# Nanobody swaps at the surface of a gene transfer agent protein

The binder covered a surface formed by helices, neighboring loops and a strand near the N-terminus of a gene transfer agent protein from Rhodobacterales. All structures and binding outcomes described here were computer predictions, and none was measured.

Target sequence, possibly one domain of the protein: MAEAQVINWTCGEHAFRLRIGEAEALDDLTPQGIADFRFRCRQGIERGSLGFSPVRVREVIDCIRLGLIGGGMEGDAARALALRAMEEADFAELVKICYGIVTGFFSGKDHDQPEKPVAAEMTDENG

Starting nanobody (VHH), 112 residues: EVQLVESGGGLVQAGGSLRLSCVASGINARLNFAAWYRQPPGNERDWVATIYRGWIDYADSVKGRFTVSRDNAKNTLYLQMNSLEPEDTATYYCWDDDRDIWGQGTLVTVSS

In silico complex, binder last:
């Protein structure tokens, strides 16, 4: 089972995750796919401000929506919340969440469970 | 006011390991979205790794060798550096996105 992350953000507290289906959908909805979208989000981090990330508004809306769906939210509710988030939350906050969502897809799936003989990573998922 | 203090730097031989710490102190000193950067001597500051809740990302040059972790009870971010190379020689900085603050840095020197 892929792990969702519960985020406390401007619009409340919600679980986010991309499962394979949501990742495929986001891949189709981004001009060069989700790996490129992740890279573009990261450019803001490398500059010390996610507000400078060269991403499209539509990509951010779709990433938030699909992340909410993968976290268990019903599709119409996820769409409504993603649109509300564009009105209520700072753009930089939304890009931060998007970056986390796509990073989690590449790094945090159940199939990537740490091996016991390898030094364990300490992660903190309480929130 | 929150302050970040890095520690754990030092001199190590190539192939060795070091663990850096970044302690956040002050009122409401929780680390939410944080990163490690490094500045090699005479060069620009480079991004190393980012942590946001359970989501962690690494620069390609350190992936597989460095591990970020966090202890929320102690407001401490860690960077475990293994298989160190001379090219890892740099001053390492901790950064907190929410407050846009940096620590003062800790020097890591990797000798051949």
């Amino acid at each position: 089972m892929a792990e969702a992350q519960v985020i406390n953000w401007t619009c409340g507290e919600h679980a986010f995750r991309l499962r394979i289906g949501e990742a495929e959908a986001l891949d189709d909805l981004t001009p060069q796919g989700i790996a490129d979208f992740r890279f573009r989000c990261r450019q803001g981090i490398e500059r010390g401000s996610l507000g400078f990330s060269p991403v499209r508004v539509r990509e951010v809306i779709d990433c938030i929506r699909l992340g909410l769906i993968g976290g268990g939210m019903e599709g119409d509710a996820a769409r409504a919340l993603a649109l509300r988030a564009m009105e209520e939350a700072d753009f930089a906050e939304l890009v931060k969440i998007c970056y986390g969502i796509v990073t989690g897809f590449f790094s945090g799936k159940d199939h990537d469970q740490p091996e016991k003989p390898v030094a364990a990573e300490m992660t903190d998922e309480n929130g | 006011e929150v302050q970040l203090v890095e520690s754990g730097g030092g001199l190590v031989q190539a192939g060795g390991s070091l663990r850096l710490s970044c302690v956040a102190s002050g009122i409401n000193a929780r680390l939410n979205f944080a990163a490690w950067y490094r500045q090699p001597p005479g060069n620009e500051r480079d991004w190393v790794a980012t942590i946001y809740r359970g989501w962690i990302d690494y620069a390609d040059s350190v992936k597989g060798r460095f591990t970020v972790s966090r202890d929320n009870a102690k407001n401490t971010l860690y960077l475990q550096m293994n298989s160190l190379e001379p090219e890892d020689t740099a001053t390492y900085y901790c950064w907190d996105d929410d407050r846009d603050i940096w620590g003062q840095g800790t020097l890591v020197t990797v000798s051949s």

Residues were numbered sequentially along each chain, without an antibody numbering scheme. Each candidate carried swaps in the binder and was compared with the best design so far, from which it was made.

## 1. N32D, R53Y and G54K

Together, N32D, R53Y and G54K were computed to be strongly unfavorable. Binder R53 had hydrogen-bonded to the backbone of target V6 and rested against target I7, while the G54 backbone had bonded to target Q5. The candidate had no reliable pose, leaving the cause unknown.

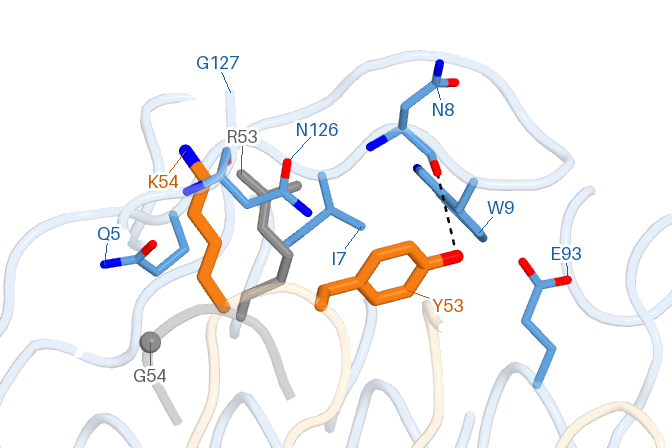
R53Y and G54K near target Q5, I7 and N8, with old side chains gray, new ones orange and target residues blue. Each close-up shows one of several predicted models, with close polar atoms joined by dashes; the text goes by what most predictions agree on, which may be fewer bonds.

## 2. N32D, G54K and D97Y

Combining N32D, G54K and D97Y was computed to be favorable, and all three were carried forward. In CDR1, N32 had only grazed target K96, whereas D32 formed a salt bridge with it. In CDR3, position 97 traded its own bridge for packing against target S49, L50 and K96. CDR2 residue K54 lay against target Q5, and the pose shifted, separating binder Y52 from target I97. The new aspartate may have taken over charge pairing while the tyrosine added buried surface.

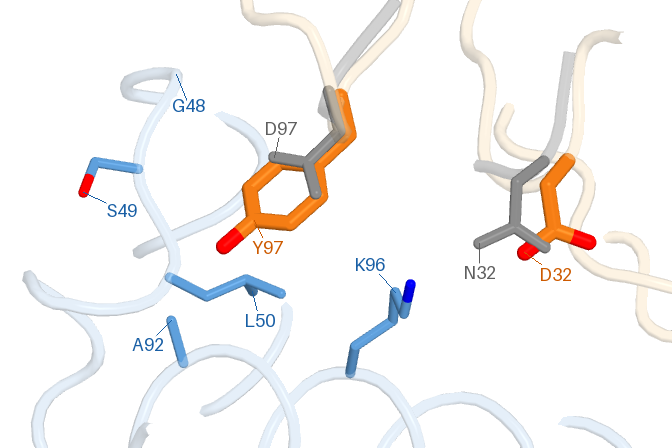
D97Y and N32D beside target S49, L50 and K96.

## 3. D32R, R53G and D98E

The computed effect of D32R, R53G and D98E was strongly unfavorable. Binder D32 and D98 had both paired with target K96, and R53 had covered target I7. No dependable pose emerged, but arginine could have repelled the lysine, and glycine offered no side chain for packing.

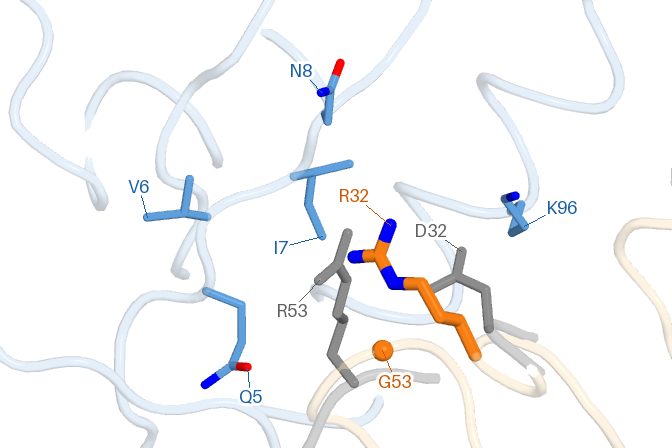
R53G and D32R, laid onto the earlier design's pose, near target I7 and K96.

## 4. F33Y and Y52I

F33Y with Y52I was computed to be highly unfavorable. Binder F33 had nestled among target I45, L50, K96 and Y99, with Y52 also against K96. The new placement was uncertain; a hydroxyl in this largely nonpolar site, or the lost ring at 52, might have been costly.

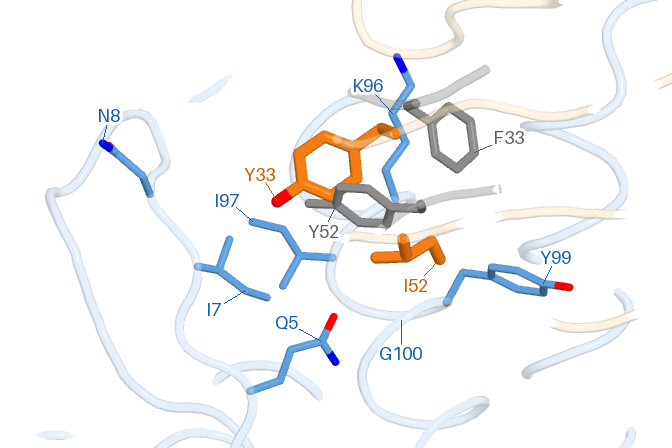
F33Y and Y52I near target K96, I97 and Y99.

## 5. R30F and W95F

The pair R30F and W95F was computed to be unfavorable. Neither residue at 30 held a target contact. CDR3 residue W95 had leaned on target I45, but the smaller F95 made no lasting contact. Binder D32 and Y97 also lost target K96, and F33 lost target Y99, suggesting that the larger ring had helped seat its neighbors.

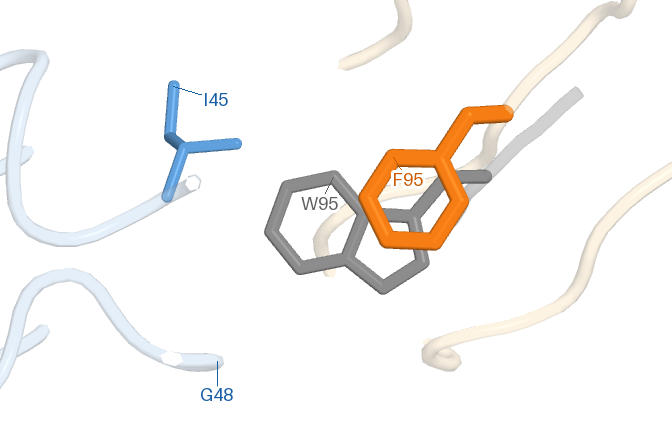
W95F beside target I45 and G48.

## 6. Y52V, R53G and D57E

Three CDR2 swaps, Y52V, R53G and D57E, were computed to be very unfavorable. Binder Y52 and R53 had covered target K96 and I7, while D57 had bridged to target R38 and hydrogen-bonded to target Y99. No trustworthy pose remained. Glutamate preserved the charge, so its extra length or the reduced packing at 52 and 53 may have mattered.

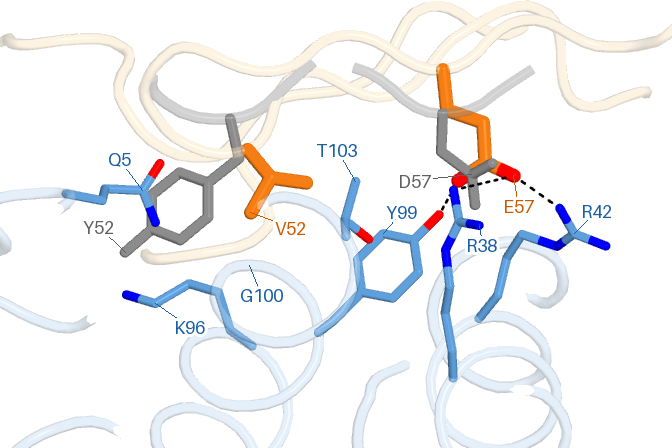
D57E and Y52V near target R38, R42, K96 and Y99.

## 7. I56E and D98S

For I56E with D98S, the computed change was strongly unfavorable. Binder I56 had only brushed target T103 and S107, whereas D98 had paired with target K96. Serine could not supply that charge, although the unresolved pose left either swap a possible cause.

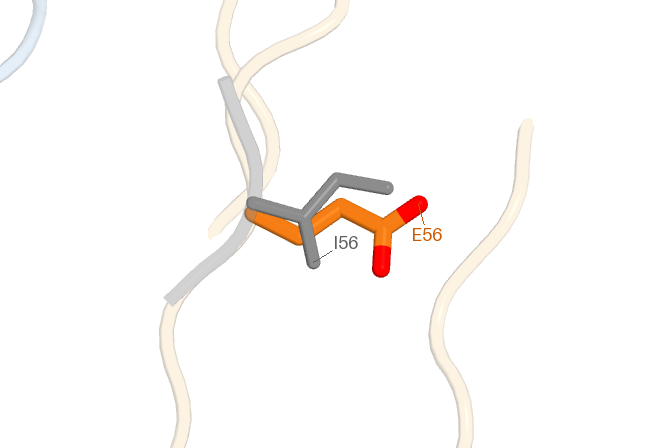
I56E, with no target residue close enough to be drawn.

## 8. Y52F, R53Y and Y58F

Y52F, R53Y and Y58F were computed to be favorable, yielding a new best design so far. In a shifted pose, binder F52 still lay against target K96, and position 58 remained without stable contacts. Y53 kept the contact with target I7, added packing on Q5 and hydrogen-bonded to the N8 backbone. A ring with a polar tip plausibly suited this strand. R53Y had also appeared in candidate 1, so its effect apparently depended on the accompanying residues.

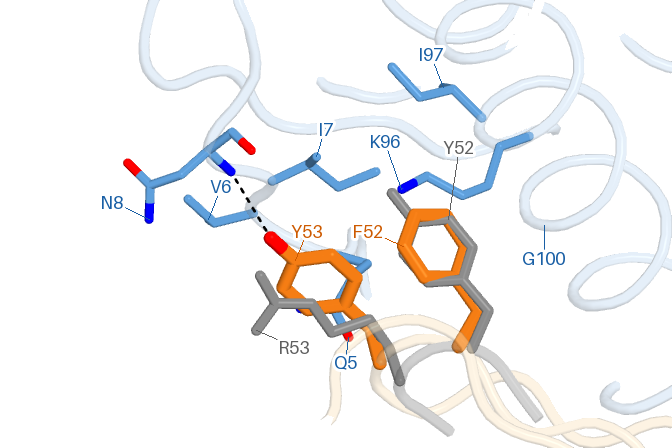
R53Y and Y52F near target Q5, I7, N8 and K96.

## 9. D32S, F33W and Y97W

Introducing D32S, F33W and Y97W was computed to be unfavorable. Binder S32 lost the bridge to target K96, and W33 retained only K96 from the phenylalanine's site. W97 moved from target S49 and L50 to I45 and K96, giving up a hydrogen bond to the L50 backbone. The bulkier rings may have forced the accompanying pose shift, which brought new framework contacts but pulled binder F52 off target K96.

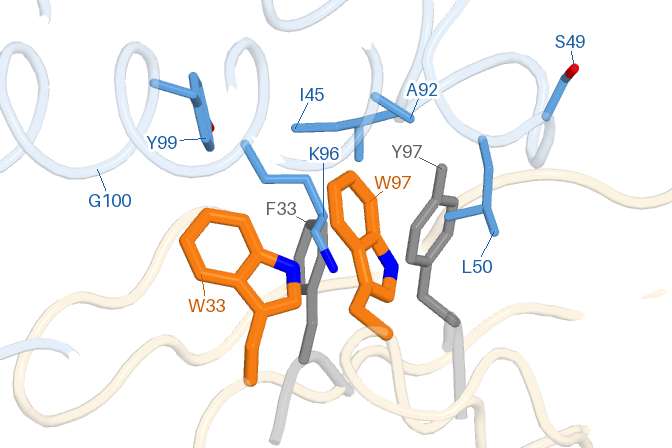
Y97W and F33W near target I45, L50, K96 and Y99.

## 10. D57L and Y97W

D57L plus Y97W gave a computed result that was very unfavorable. Binder D57 had engaged target R38, R42 and Y99, and Y97 had bonded to the backbone of target L50. The candidate could not be placed reliably, but leucine would have offered the arginines no countercharge.

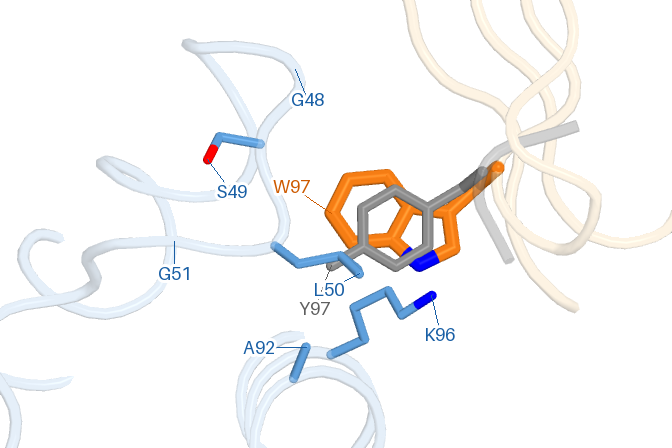
Y97W near target S49, L50 and K96.

## 11. F33Y and W55H

Pairing F33Y with W55H was computed to be strongly unfavorable. Binder W55 had spanned target Q5, I7, G100, I101 and G104. Glycines leave room on a helix for a broad ring, which histidine might have filled poorly. With no secure pose, and F33's nonpolar site also altered, this remained conjecture.

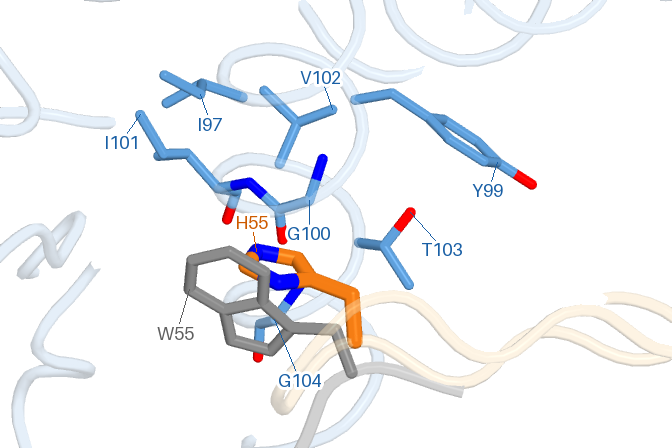
W55H, laid onto the earlier design's pose, near target G100, I101 and G104.

## 12. Y53F, I56W and Y97W

The set Y53F, I56W and Y97W was computed to be highly unfavorable and had no settled pose. Binder Y53 and Y97 had hydrogen-bonded to the backbone at target N8 and L50, while I56 had been peripheral. Removing both tyrosine hydroxyls may have cost those anchors.

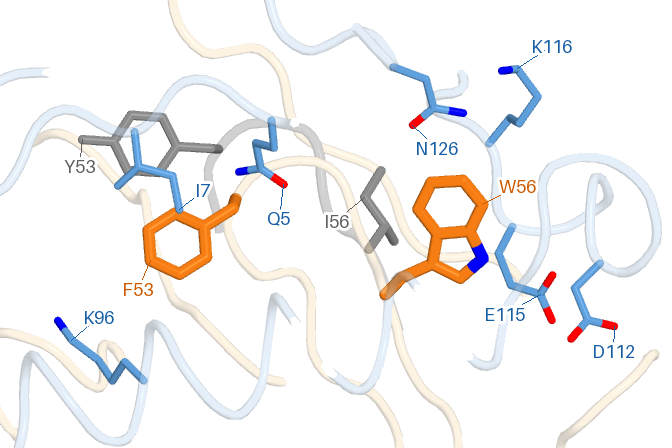
Y53F and I56W near target Q5, I7 and D112.

## 13. F33Y, I56T and D57L

With F33Y, I56T and D57L, the computed outcome was strongly unfavorable. Its pose was indeterminate, but the swaps put a hydroxyl on binder F33's buried ring and removed the charge facing target R38 and R42. Either seemed a likelier cause than changing the loosely engaged I56.

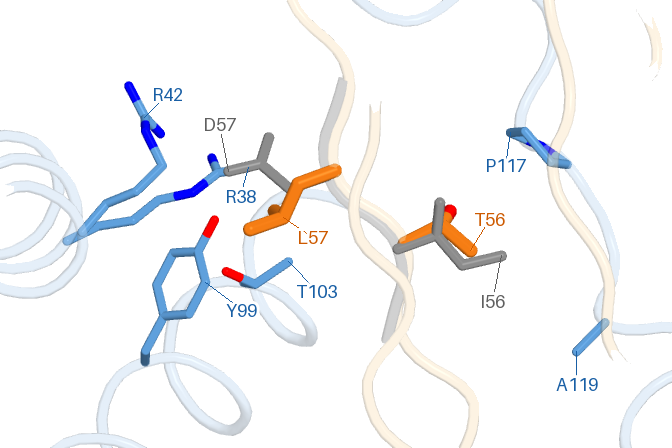
D57L and I56T, laid onto the earlier design's pose, near target R38, R42 and Y99.

## 14. F33N, F58Y and D98E

F33N, F58Y and D98E were computed to be very unfavorable. Binder N33 lost target I45, L50 and Y99 and scarcely reached K96. The pose shifted, bringing binder W47 onto target I45. Because E98 preserved the bridge to target K96 and position 58 stayed unengaged, losing the phenyl ring at 33 was the likeliest explanation.

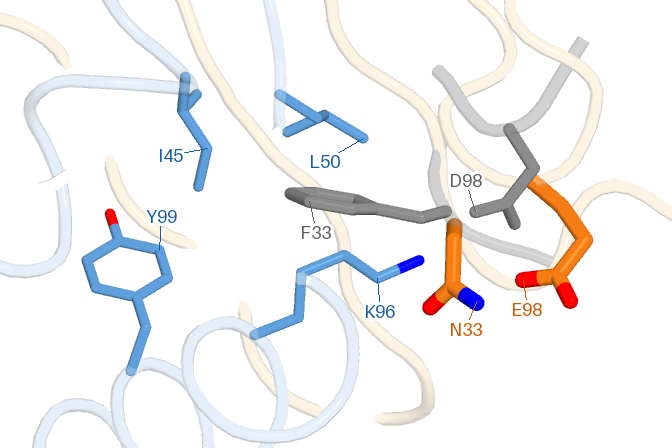
F33N and D98E near target I45, L50, K96 and Y99.

## 15. Y53D, I56V and D57A

Making Y53D, I56V and D57A was computed to be strongly unfavorable. No credible pose was found. Beyond trimming binder I56, the swaps removed the ring lying on target Q5 and I7 and the acid facing target R38 and R42, perhaps loosening both sites.

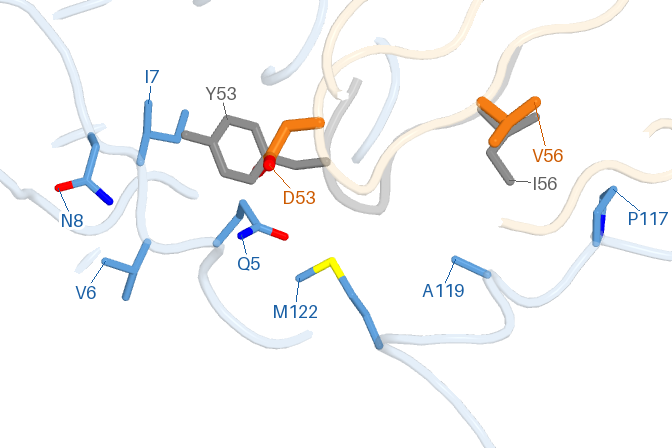
Y53D and I56V, laid onto the earlier design's pose, near target Q5, I7 and N8.

## 16. I56D and D57N

The adjacent swaps I56D and D57N were computed to be highly unfavorable, leaving the pose in doubt. Asparagine resembled binder D57 in size but could not form salt bridges with target R38 and R42. An acid at the marginal position 56 apparently offered no substitute.

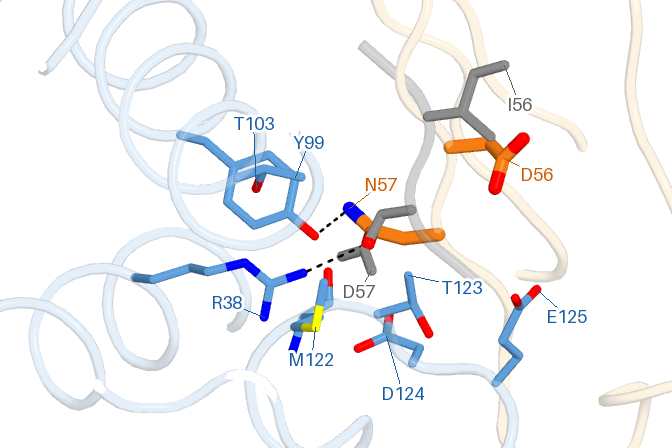
D57N and I56D near target R38, Y99 and T103.

## 17. R30S and A34V

In CDR1, R30S and A34V were computed to be favorable, and both were kept. Neither position held a target contact before or after. The pose shifted, however, and binder Y97 gained packing against target I45 and A92 and a hydrogen bond to the A92 backbone. The benefit was probably indirect, perhaps through loop positioning.

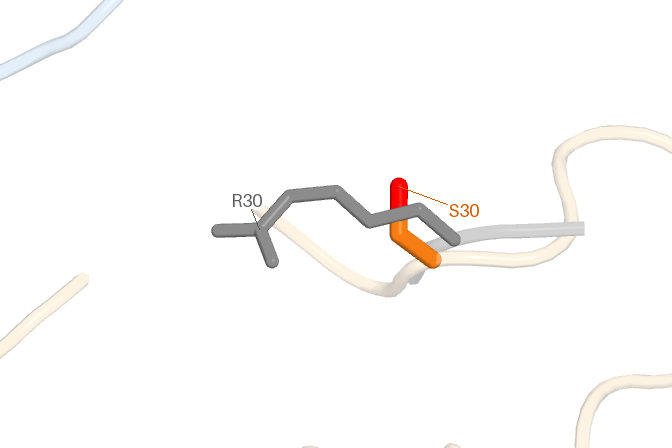
R30S, with no target residue near enough to appear.

## 18. I56W, F58T and D98W

I56W, F58T and D98W were computed to be roughly neutral and were not kept. Binder W56 reached target D112, Q113 and P114 and added hydrogen bonds, while T58 lost the contact F58 had made with target D112. W98 exchanged the bridge to target K96 for packing on K96 and I97. As the pose shifted, binder D32 lost its bridge too, and binder Y37 moved from target I45 to E46. Gains and losses seemed to cancel.

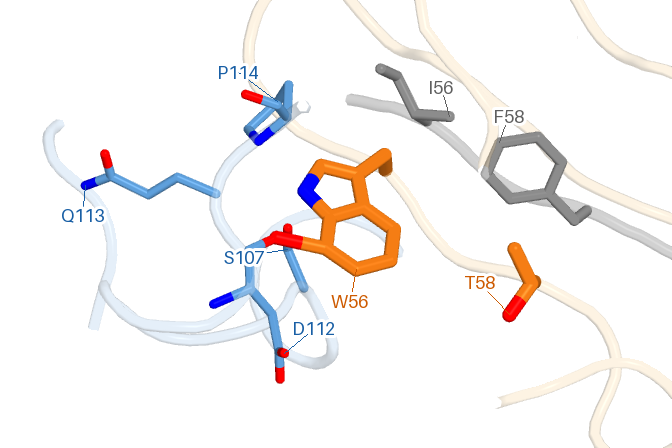
I56W and F58T near target S107, D112, Q113 and P114.

## What the predictions favored

Candidate 17 was the best overall, carrying R30S, N32D, A34V, Y52F, R53Y, G54K, Y58F and D97Y. Its predicted binding was far better than the start's, with moderate confidence in the interface.

Final sequence: EVQLVESGGGLVQAGGSLRLSCVASGINASLDFVAWYRQPPGNERDWVATIFYKWIDFADSVKGRFTVSRDNAKNTLYLQMNSLEPEDTATYYCWDYDRDIWGQGTLVTVSS

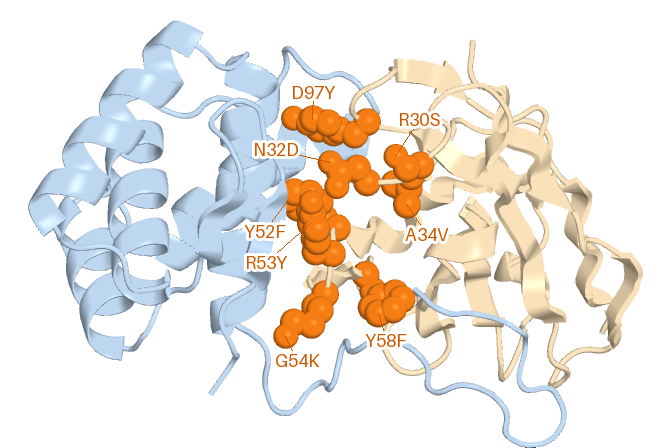
The final complex, with the target pale blue, the binder pale orange and side chains differing from the start as orange spheres.

The predictions favored aromatic packing flanked by acids. Binder F33 covered target I45, K96 and Y99; W55 lay over target G100, I101 and G104; and F52 and W95 added nonpolar contacts. Tyrosine suited binder positions 53 and 97, combining packing with hydrogen bonds to the target backbone. Aspartate was preferred at binder 57, facing target R38 and R42, and at 32 and 98, facing target K96, although added packing may have offset the loss of the K96 bridges once.

Every candidate that replaced binder F33, W55 or D57, put an aliphatic residue at 52 or introduced W97 was computed to be unfavorable. Those swaps never came alone, so the predictions argued for avoiding them without establishing the cost of each.